Biochemist: The target is a GAF domain-containing protein from Hyphomicrobiales: MIAQDVQDFLDVVTKATTETAIFSALEEHSARLHDHLLFTCLRFDYDGLVMSRLYSNREDVSPTGGSKPLPSSAWADRLILEGRSYVGRSRQDLKDVFFDHEALWAIGCESVMNIPVRWLDRTVGTINILGRAAQFEEETASRFSVCAQLAVPLFLKTA

The starting design is a 63-residue minibinder: KPPTKEELERIFKLQRLLQRKLEKEDDDDDDEDDELLKLYSKEEIEFALEQIKKNGNGFKAQV

This is the structural model for those sequences.
């Protein structure tokens, strides 16, 4: 028996006519699992070795668009090479991992889940969920992954 | 053509090495890093330097 919140998201995926409707539903699904301050989605482009933001619930803080190089840190090893989620629990964790941490702190973010979106053994993007200190656990990231994988097509480049 | 996982790993390691050397001033030459750089071709080093120049933040991620 599929959990109702997962079925609700799947129904949106199958009927939506815009990508924004699916991104919004994904954020809504995330919010039912945990509240959050910031929800973003990034696409990774391995031809150019760049990332760009596809969706943000706070355009004033983390605007969509852009093109930034893929990181080459331990975080990149974890998310890109190993395909494993990351949970940061504190303001210091955000500073250690993210160059945009000051903007994140400014709106009260002190924790993060980075969930890799996986397709054909590559991380094609991330779903990033930020909240207050120690808000997220590794088990939480695992529970969200089902809906993250239903959203794979949003992260694939079209020809 | 997208790089393989192995090729990505080489790229990430090289970028970390080069970024660390560029952030060091001339006051401390790390011989271990110089030895490691011998494991990379001129073409790999030039590509990595070009990527670092395009990116002022080569170590860290964003959300």
């Amino acid at each position: 028996m599929i959990a109702q919140d997962v079925q609700d998201f799947l129904d949106v995926v199958t009927k939506a006519t815009t990508e924004t409707a699916i991104f919004s539903a994904l954020e809504e699904h995330s919010a039912r699992l945990h509240d959050h301050l910031l929800f973003t989605c990034l696409r990774f482009d391995y031809d150019g070795l760049v990332m760009s933001r596809l969706y943000s619930n706070r355009e004033d803080v983390s605007p969509t668009g852009g093109s930034k190089p893929l990181p080459s840190s331990a975080w990149a090893d974890r998310l890109i090479l190993e395909g494993r989620s990351y949970v940061g629990r504190s303001r210091q964790d955000l500073k250690d991992v993210f160059f945009d941490h000051e903007a994140l702190w400014a709106i009260g973010c002190e924790s993060v889940m980075n969930i890799p979106v996986r397709w054909l053994d590559r991380t094609v993007g991330t779903i990033n969920i930020l909240g207050r200190a120690a808000q997220f656990e590794e088990e939480t990231a695992s529970r969200f992954s089902v809906c993250a994988q239903l959203a794979v097509p949003l992260f694939l480049k079209t020809a | 053509k997208p790089p393989t996982k192995e090729e990505l790993e080489r790229i990430f390691k090289l970028q970390r090495l080069l970024q660390r050397k560029l952030e060091k001033e001339d006051d401390d030459d790390d011989d271990e890093d110089d030895e490691l750089l011998k494991l990379y071709s001129k073409e790999e080093i030039e590509f990595a330097l070009e990527q670092i120049k395009k990116n002022g933040n080569g170590f860290k991620a964003q959300v």

How does it sit?

Structural biologist: All structures and binding effects here are computed, not measured, and may be mistaken. The binder's first helix lays Phe12 against target Ser72, Ala76, Ile80 and Leu81. Its tail runs along target Val97 to Phe99, ending with binder Val63 among hydrophobic side chains. From here on, swapped residues are the binder's, and the partners they touch are the target's.

Biochemist: What about Arg16 to His, Lys60 to Met, Ala61 to Ile and Gln62 to Ile together?

Structural biologist: Arg16 forms a salt bridge with Asp77, Lys60 hydrogen-bonds to the Lys95 backbone, Ala61 pairs its backbone with Val97 and Phe99, and Gln62 bonds to Arg53. The calculation disfavors this candidate. All those bonds disappear, suggesting a displaced tail, though no single swap can be blamed.

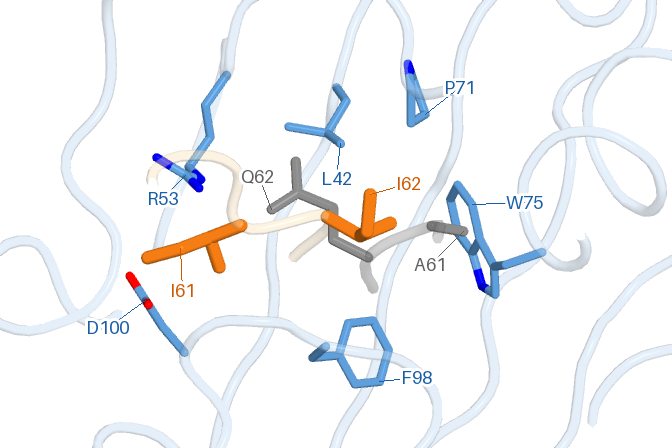
Ala61 to Ile and Gln62 to Ile near target Arg53, Trp75 and Phe98, with old side chains gray, new ones orange and target residues blue. In every panel, a dashed line is a polar contact in that particular model; only those that persist from model to model count as bonds in the text.

Biochemist: And Leu8 to Thr?

Structural biologist: Leu8, in the first helix, rests against Tyr46. The swap is disfavored. Thr8 still touches Tyr46, but binder Arg16 loses its hydrogen bond to the Ser72 backbone, so the helix may settle differently in this candidate.

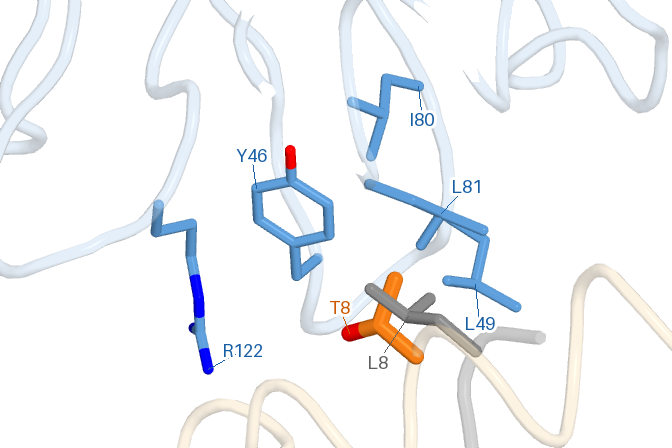
Leu8 to Thr beside target Tyr46 and Leu81.

Biochemist: How does Lys60 to Arg fare?

Structural biologist: Besides bonding to Lys95, this tail lysine lies along Val97, Phe98 and Phe99. The calculation is indifferent, so the baseline stays. Arginine keeps those contacts, probably because it also has a long stem and a positive tip.

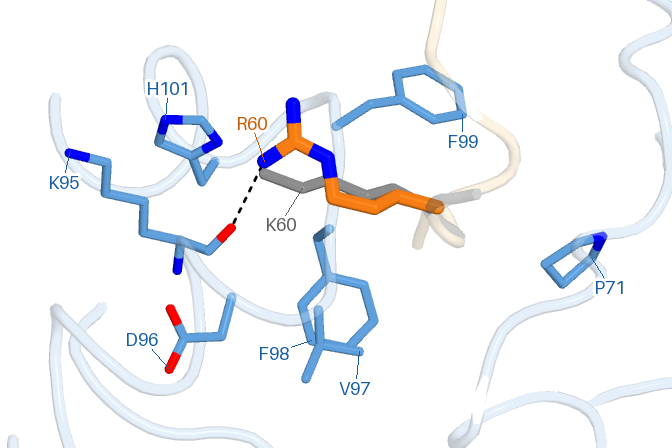
Lys60 to Arg with target Lys95, Val97, Phe98 and Phe99.

Biochemist: What happens with Ile11 to Arg?

Structural biologist: Ile11 meets Leu49 from the first helix. This one is disfavored. Arginine still reaches Leu49, but binder Arg16 loses its bond to Ser72. A charged group may be a poor neighbor for that leucine.

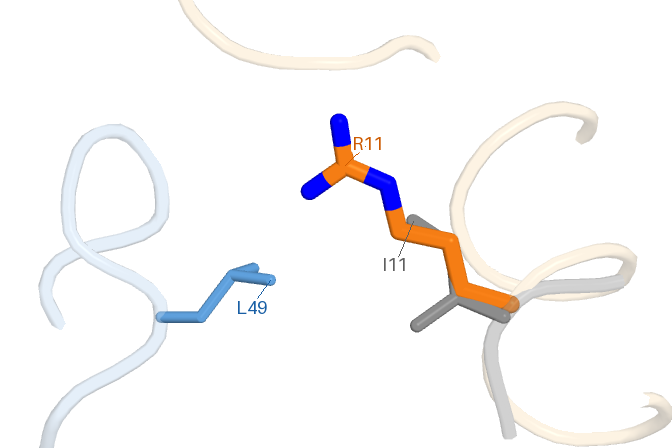
Ile11 to Arg next to target Leu49.

Biochemist: And Leu8 to Ile?

Structural biologist: That is again the leucine against Tyr46. The result is about level, and leucine stays. Isoleucine touches both Tyr46 and Leu81, but the added contact brings no evident benefit.

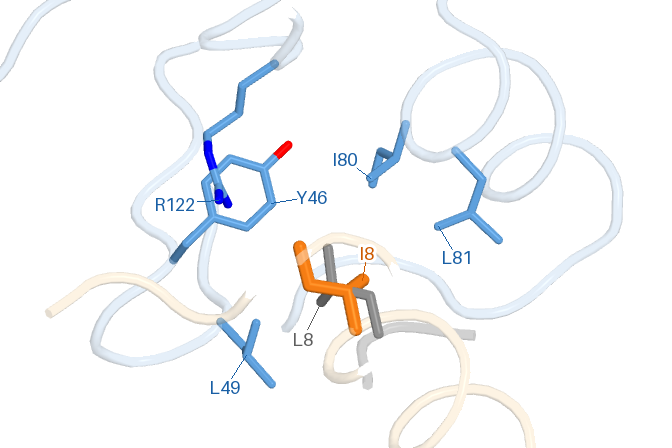
Leu8 to Ile with target Tyr46 and Leu81.

Biochemist: What about Asn57 to His?

Structural biologist: Asn57, in the loop leading into the tail, touches Phe99. The calculation has no real preference, and the baseline holds. Histidine finds no lasting partner, which suggests the original contact matters little.

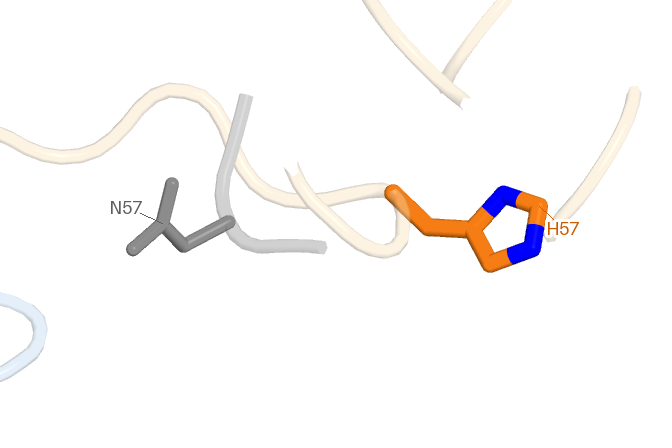
Asn57 to His, with no target residue near enough to draw.

Biochemist: Suppose we combine Lys1 to Arg, Pro2 to Leu, Phe12 to Ala and Arg16 to Tyr?

Structural biologist: Lys1 and Pro2 only graze the target around Asp47, while Phe12 covers the Ile80 and Leu81 patch and Arg16 pairs with Asp77. The combination is strongly disfavored, and the binder can no longer be placed reliably. Losing both the ring and the salt bridge is a plausible cause, but their effects aren't separated.

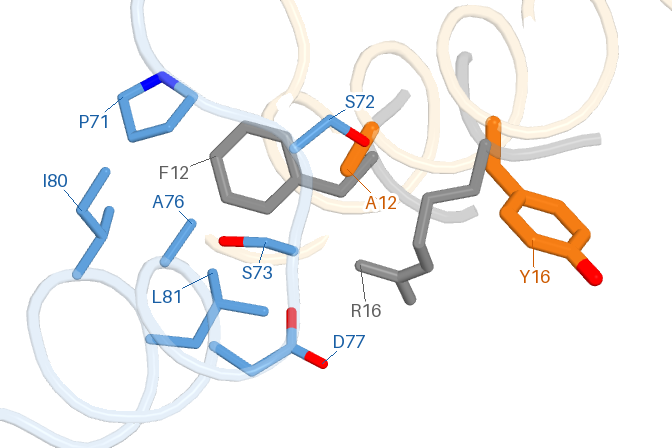
Phe12 to Ala and Arg16 to Tyr near target Asp77, Ile80 and Leu81.

Biochemist: What does Val63 to Trp do?

Structural biologist: The terminal valine nestles among Phe98, Leu104, Asn128 and Leu130, its backbone bonding to Thr40, Arg53 and Asp100. The calculation disfavors tryptophan. It reaches Leu42 and Trp75 but gives up Leu104, Leu130 and those hydrogen bonds. The ring seems too bulky to let the chain end seat as before.

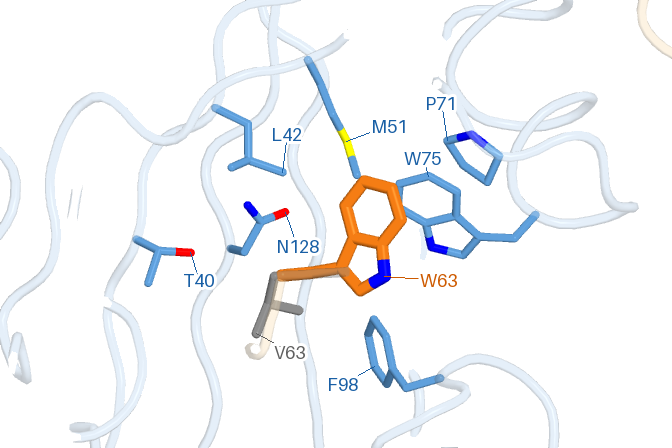
Val63 to Trp among target Leu42, Trp75, Phe98 and Asn128.

Biochemist: And Pro3 to Thr, Leu8 to Ile, Phe12 to Asp and Val63 to Leu?

Structural biologist: Pro3 and Leu8 both contact Tyr46, while Phe12 and Val63 occupy their hydrophobic sites. This candidate is heavily disfavored, with no trustworthy arrangement of the complex. Isoleucine at 8 is neutral alone, so suspicion falls elsewhere, perhaps on putting aspartate's charge against Ile80 and Leu81.

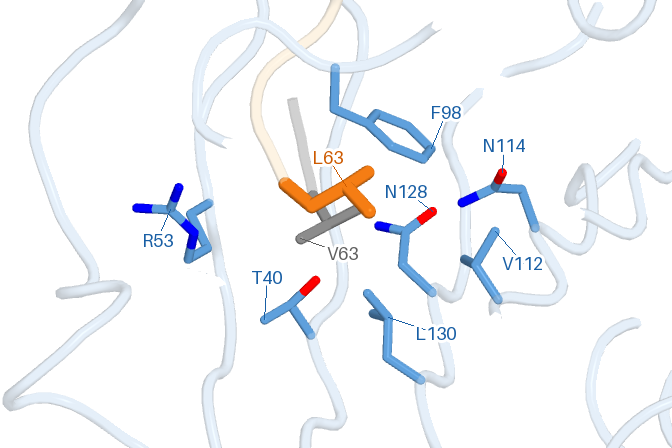
Val63 to Leu near target Thr40, Phe98 and Leu130.

Biochemist: How about Phe59 to Leu?

Structural biologist: Phe59, in the tail, hydrogen-bonds to Ser73 through its backbone. The calculation favors the swap, and it enters the baseline. Leu59 makes a backbone-to-backbone bond with Ser72, and binder Lys60 gains contact with Asp96. The smaller side chain may let the main chain lie more comfortably.

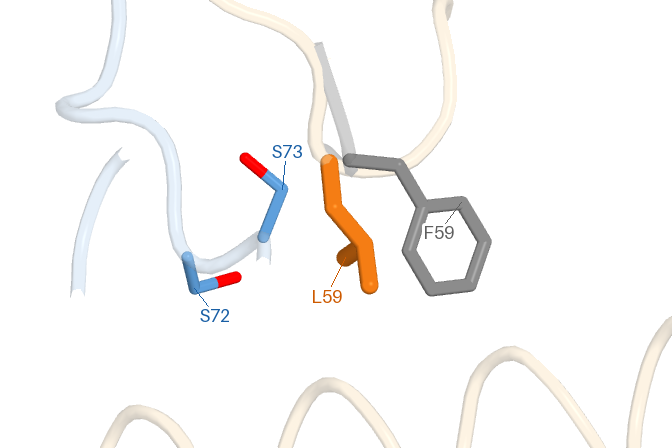
Phe59 to Leu beside target Ser72 and Ser73.

Biochemist: What of Pro3 to Phe, Glu9 to Lys, Ser41 to Thr and Gln62 to Glu?

Structural biologist: Pro3 touches Tyr46 and bonds to Arg122, Glu9 leans on Leu81, Ser41 has no stable partner, and Gln62 hydrogen-bonds to Arg53. The set is favored, and all four carry forward. Glu62 forms salt bridges with Arg53 and Lys68, despite nearby Asp100. Phe3 touches Leu49 and pairs its backbone with Tyr46, possibly using the amide hydrogen that proline lacks. Lys9 still meets Leu81, and Thr41 remains unengaged. Positions 3 and 62 offer likely explanations, but neither is isolated.

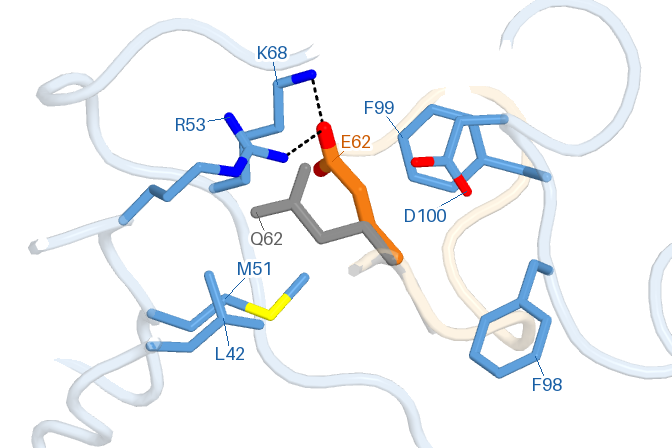
Gln62 to Glu with target Arg53, Lys68 and Asp100.

Biochemist: Next, Lys54 to Tyr, Asn55 to Asp, Leu59 to Ala and Lys60 to Gly?

Structural biologist: In the third helix, Lys54 brushes Pro69 and Asn55 rests on it. Leu59 bonds to the backbone at Ser72 and Ser73, and Lys60 to that of Lys95. The calculation disfavors this group. Tyr54 takes up Pro69 as Asp55 lets go, while Ala59 shifts to Val97 and Phe98, and Gly60 bonds to Val97. The tail appears to rearrange, perhaps for want of the lysine side chain.

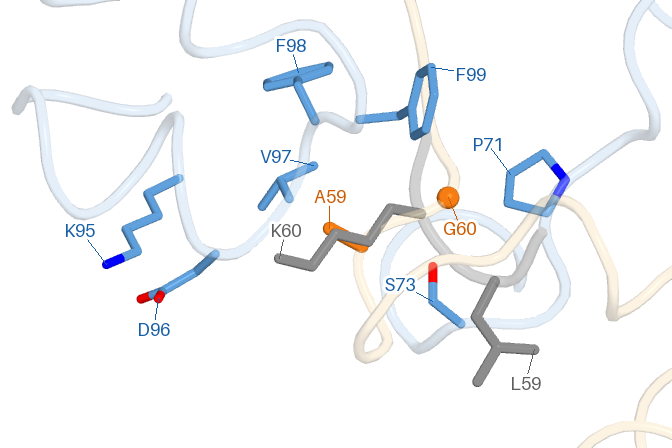
Lys60 to Gly and Leu59 to Ala near target Lys95, Val97 and Phe98.

Biochemist: And Phe3 to Glu, Gln15 to Met, Gln51 to Val and Ala61 to Arg?

Structural biologist: Phe3 lies against Leu49, Gln15 bonds to Ser72, Gln51 skims Leu49 and Pro69, and Ala61 tucks against Pro71, Trp75 and Phe98. These swaps are strongly disfavored, leaving no dependable placement. Arginine may be too large and polar for alanine's niche, although the other changes could contribute.

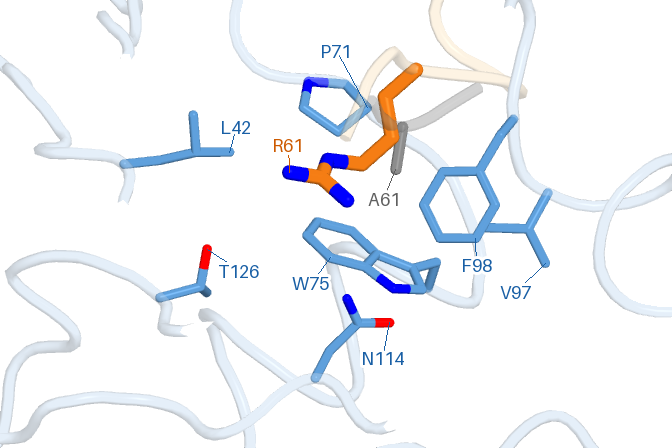
Ala61 to Arg among target Pro71, Trp75 and Phe98.

Biochemist: What about Thr4 to Ser?

Structural biologist: Thr4, just before the first helix, makes only glancing contact with Arg122. The outcome is essentially unchanged, so threonine stays. Serine sits just as lightly, suggesting the methyl group does little.

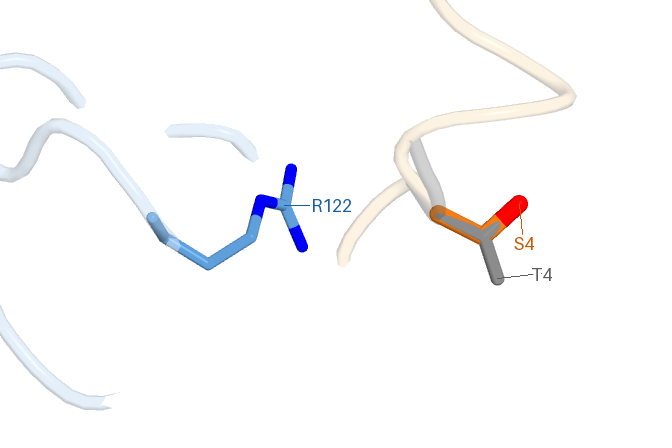
Thr4 to Ser beside target Arg122.

Biochemist: How does Ala61 to Trp come out?

Structural biologist: Alanine's methyl faces Pro71, Trp75 and Phe98. The calculation disfavors the swap by a wide margin. Tryptophan keeps those partners and its backbone bonds, even adding Leu42, Phe44 and Met51, while binder Leu59 loses its bond to Ser72. The contacts alone don't explain so large a drop; crowding is one possibility.

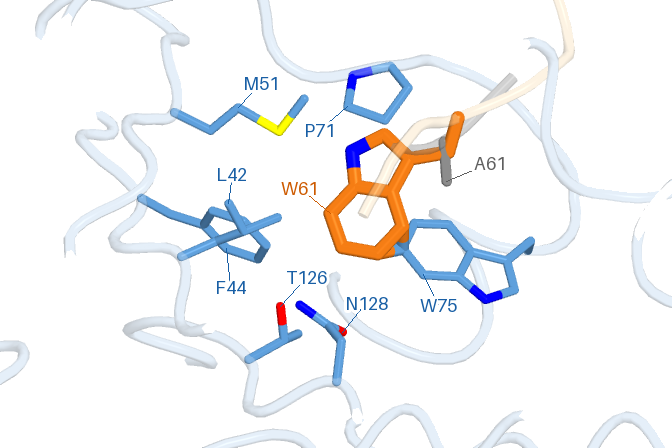
Ala61 to Trp with target Leu42, Phe44, Met51 and Trp75.

Biochemist: And Glu62 to Val?

Structural biologist: Glu62 bridges to Arg53 and Lys68 but sits near the negative Asp100. It is roughly a tie, and glutamate stays. Valine touches Met51, Lys68 and Asp100. Nonpolar contact and relief from repulsion may offset the lost salt bridges.

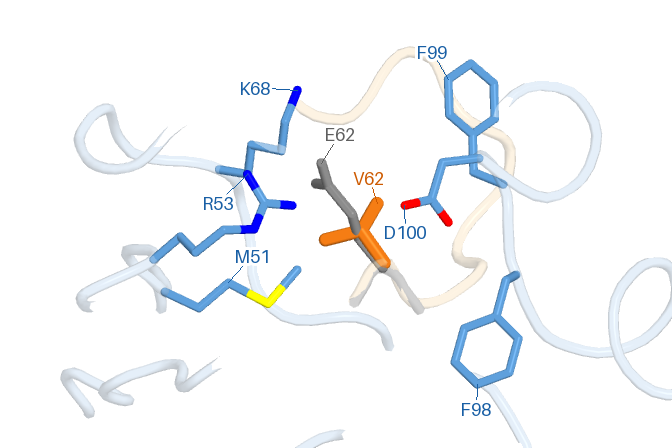
Glu62 to Val near target Met51, Arg53, Lys68 and Asp100.

Biochemist: What happens with Lys60 to Trp?

Structural biologist: Lysine still spans Val97 to Phe99 and bonds to Lys95. Tryptophan is disfavored. It retains only Phe99, which suggests that a slender, flexible hydrogen-bond donor suits this stretch better than a broad ring.

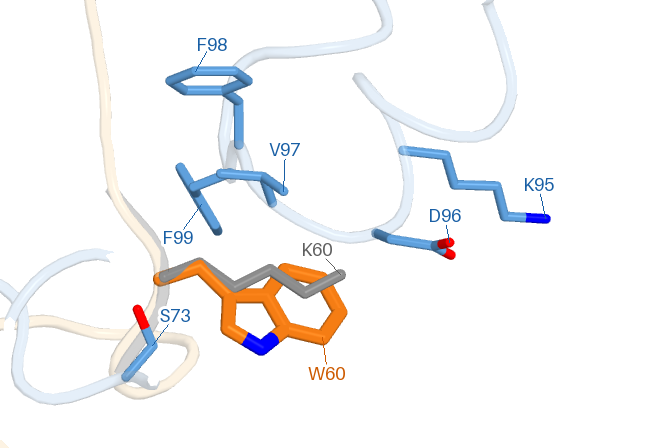
Lys60 to Trp beside target Lys95 and Phe99.

Biochemist: And Leu8 to Thr on the present baseline?

Structural biologist: Leu8 still rests against Tyr46. This time the calculation favors threonine, and it is kept. Thr8 touches Leu49 and Leu81 and hydrogen-bonds to Arg122. Binder Phe3, Ile11 and Phe12 gain contacts with Asp47, Leu49 and Leu70 respectively, though binder Asn55 leaves Pro69 and binder Val63 loses its bond to Asp100. The swaps adopted in between, perhaps nearby Phe3 or Lys9, may position the helix so that the hydroxyl finds a partner.

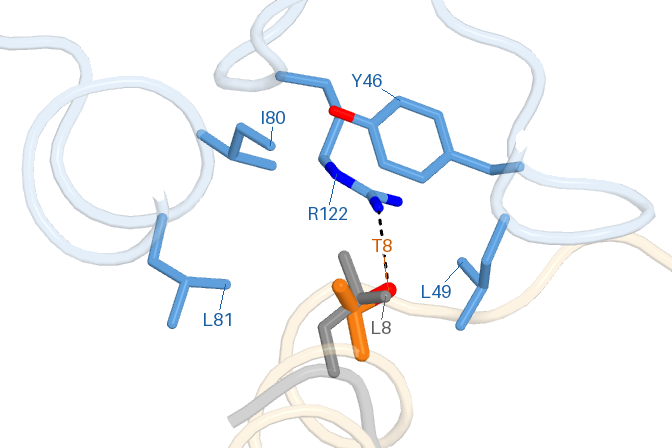
Leu8 to Thr with target Leu49, Leu81 and Arg122.

Biochemist: Which design is best overall?

Structural biologist: That candidate, which the calculation strongly favors over the start: KPFTKEETKRIFKLQRLLQRKLEKEDDDDDDEDDELLKLYTKEEIEFALEQIKKNGNGLKAEV

It carries Pro3 to Phe, Leu8 to Thr, Glu9 to Lys, Ser41 to Thr, Phe59 to Leu and Gln62 to Glu, and its interface is predicted with confidence.

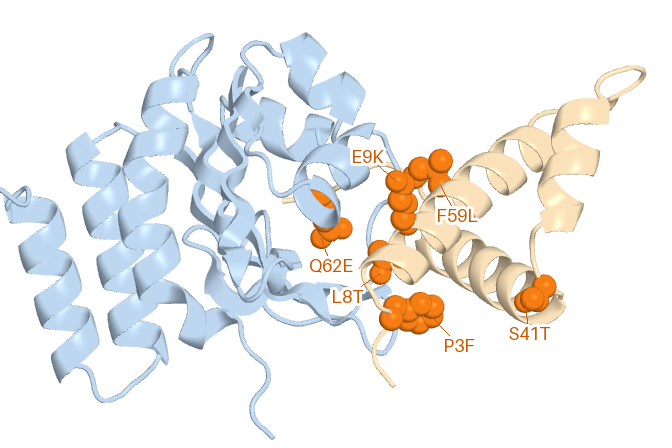
The final complex, with the target pale blue, the binder pale orange and side chains that differ from the start as orange spheres.

Biochemist: So what does this target want from a binder?

Structural biologist: The predictions favor a helix and a tail working together. On the helix, they favor keeping hydrophobic Phe12 against target Ile80 and Leu81, Arg16 by target Asp77, and isoleucine over arginine at 11, although 12 and 16 change only in groups. Threonine at 8 is favored only in the later setting, where it reaches target Arg122 and binder Phe3 pairs with target Tyr46.

In the tail, they favor leucine at 59, lysine or arginine at 60, little alanine at 61 and compact valine at 63, with the backbone hydrogen-bonded to the target. Position 62 accepts glutamate or valine. They argue against tryptophan at 60, 61 or 63, even where it touches more of the target.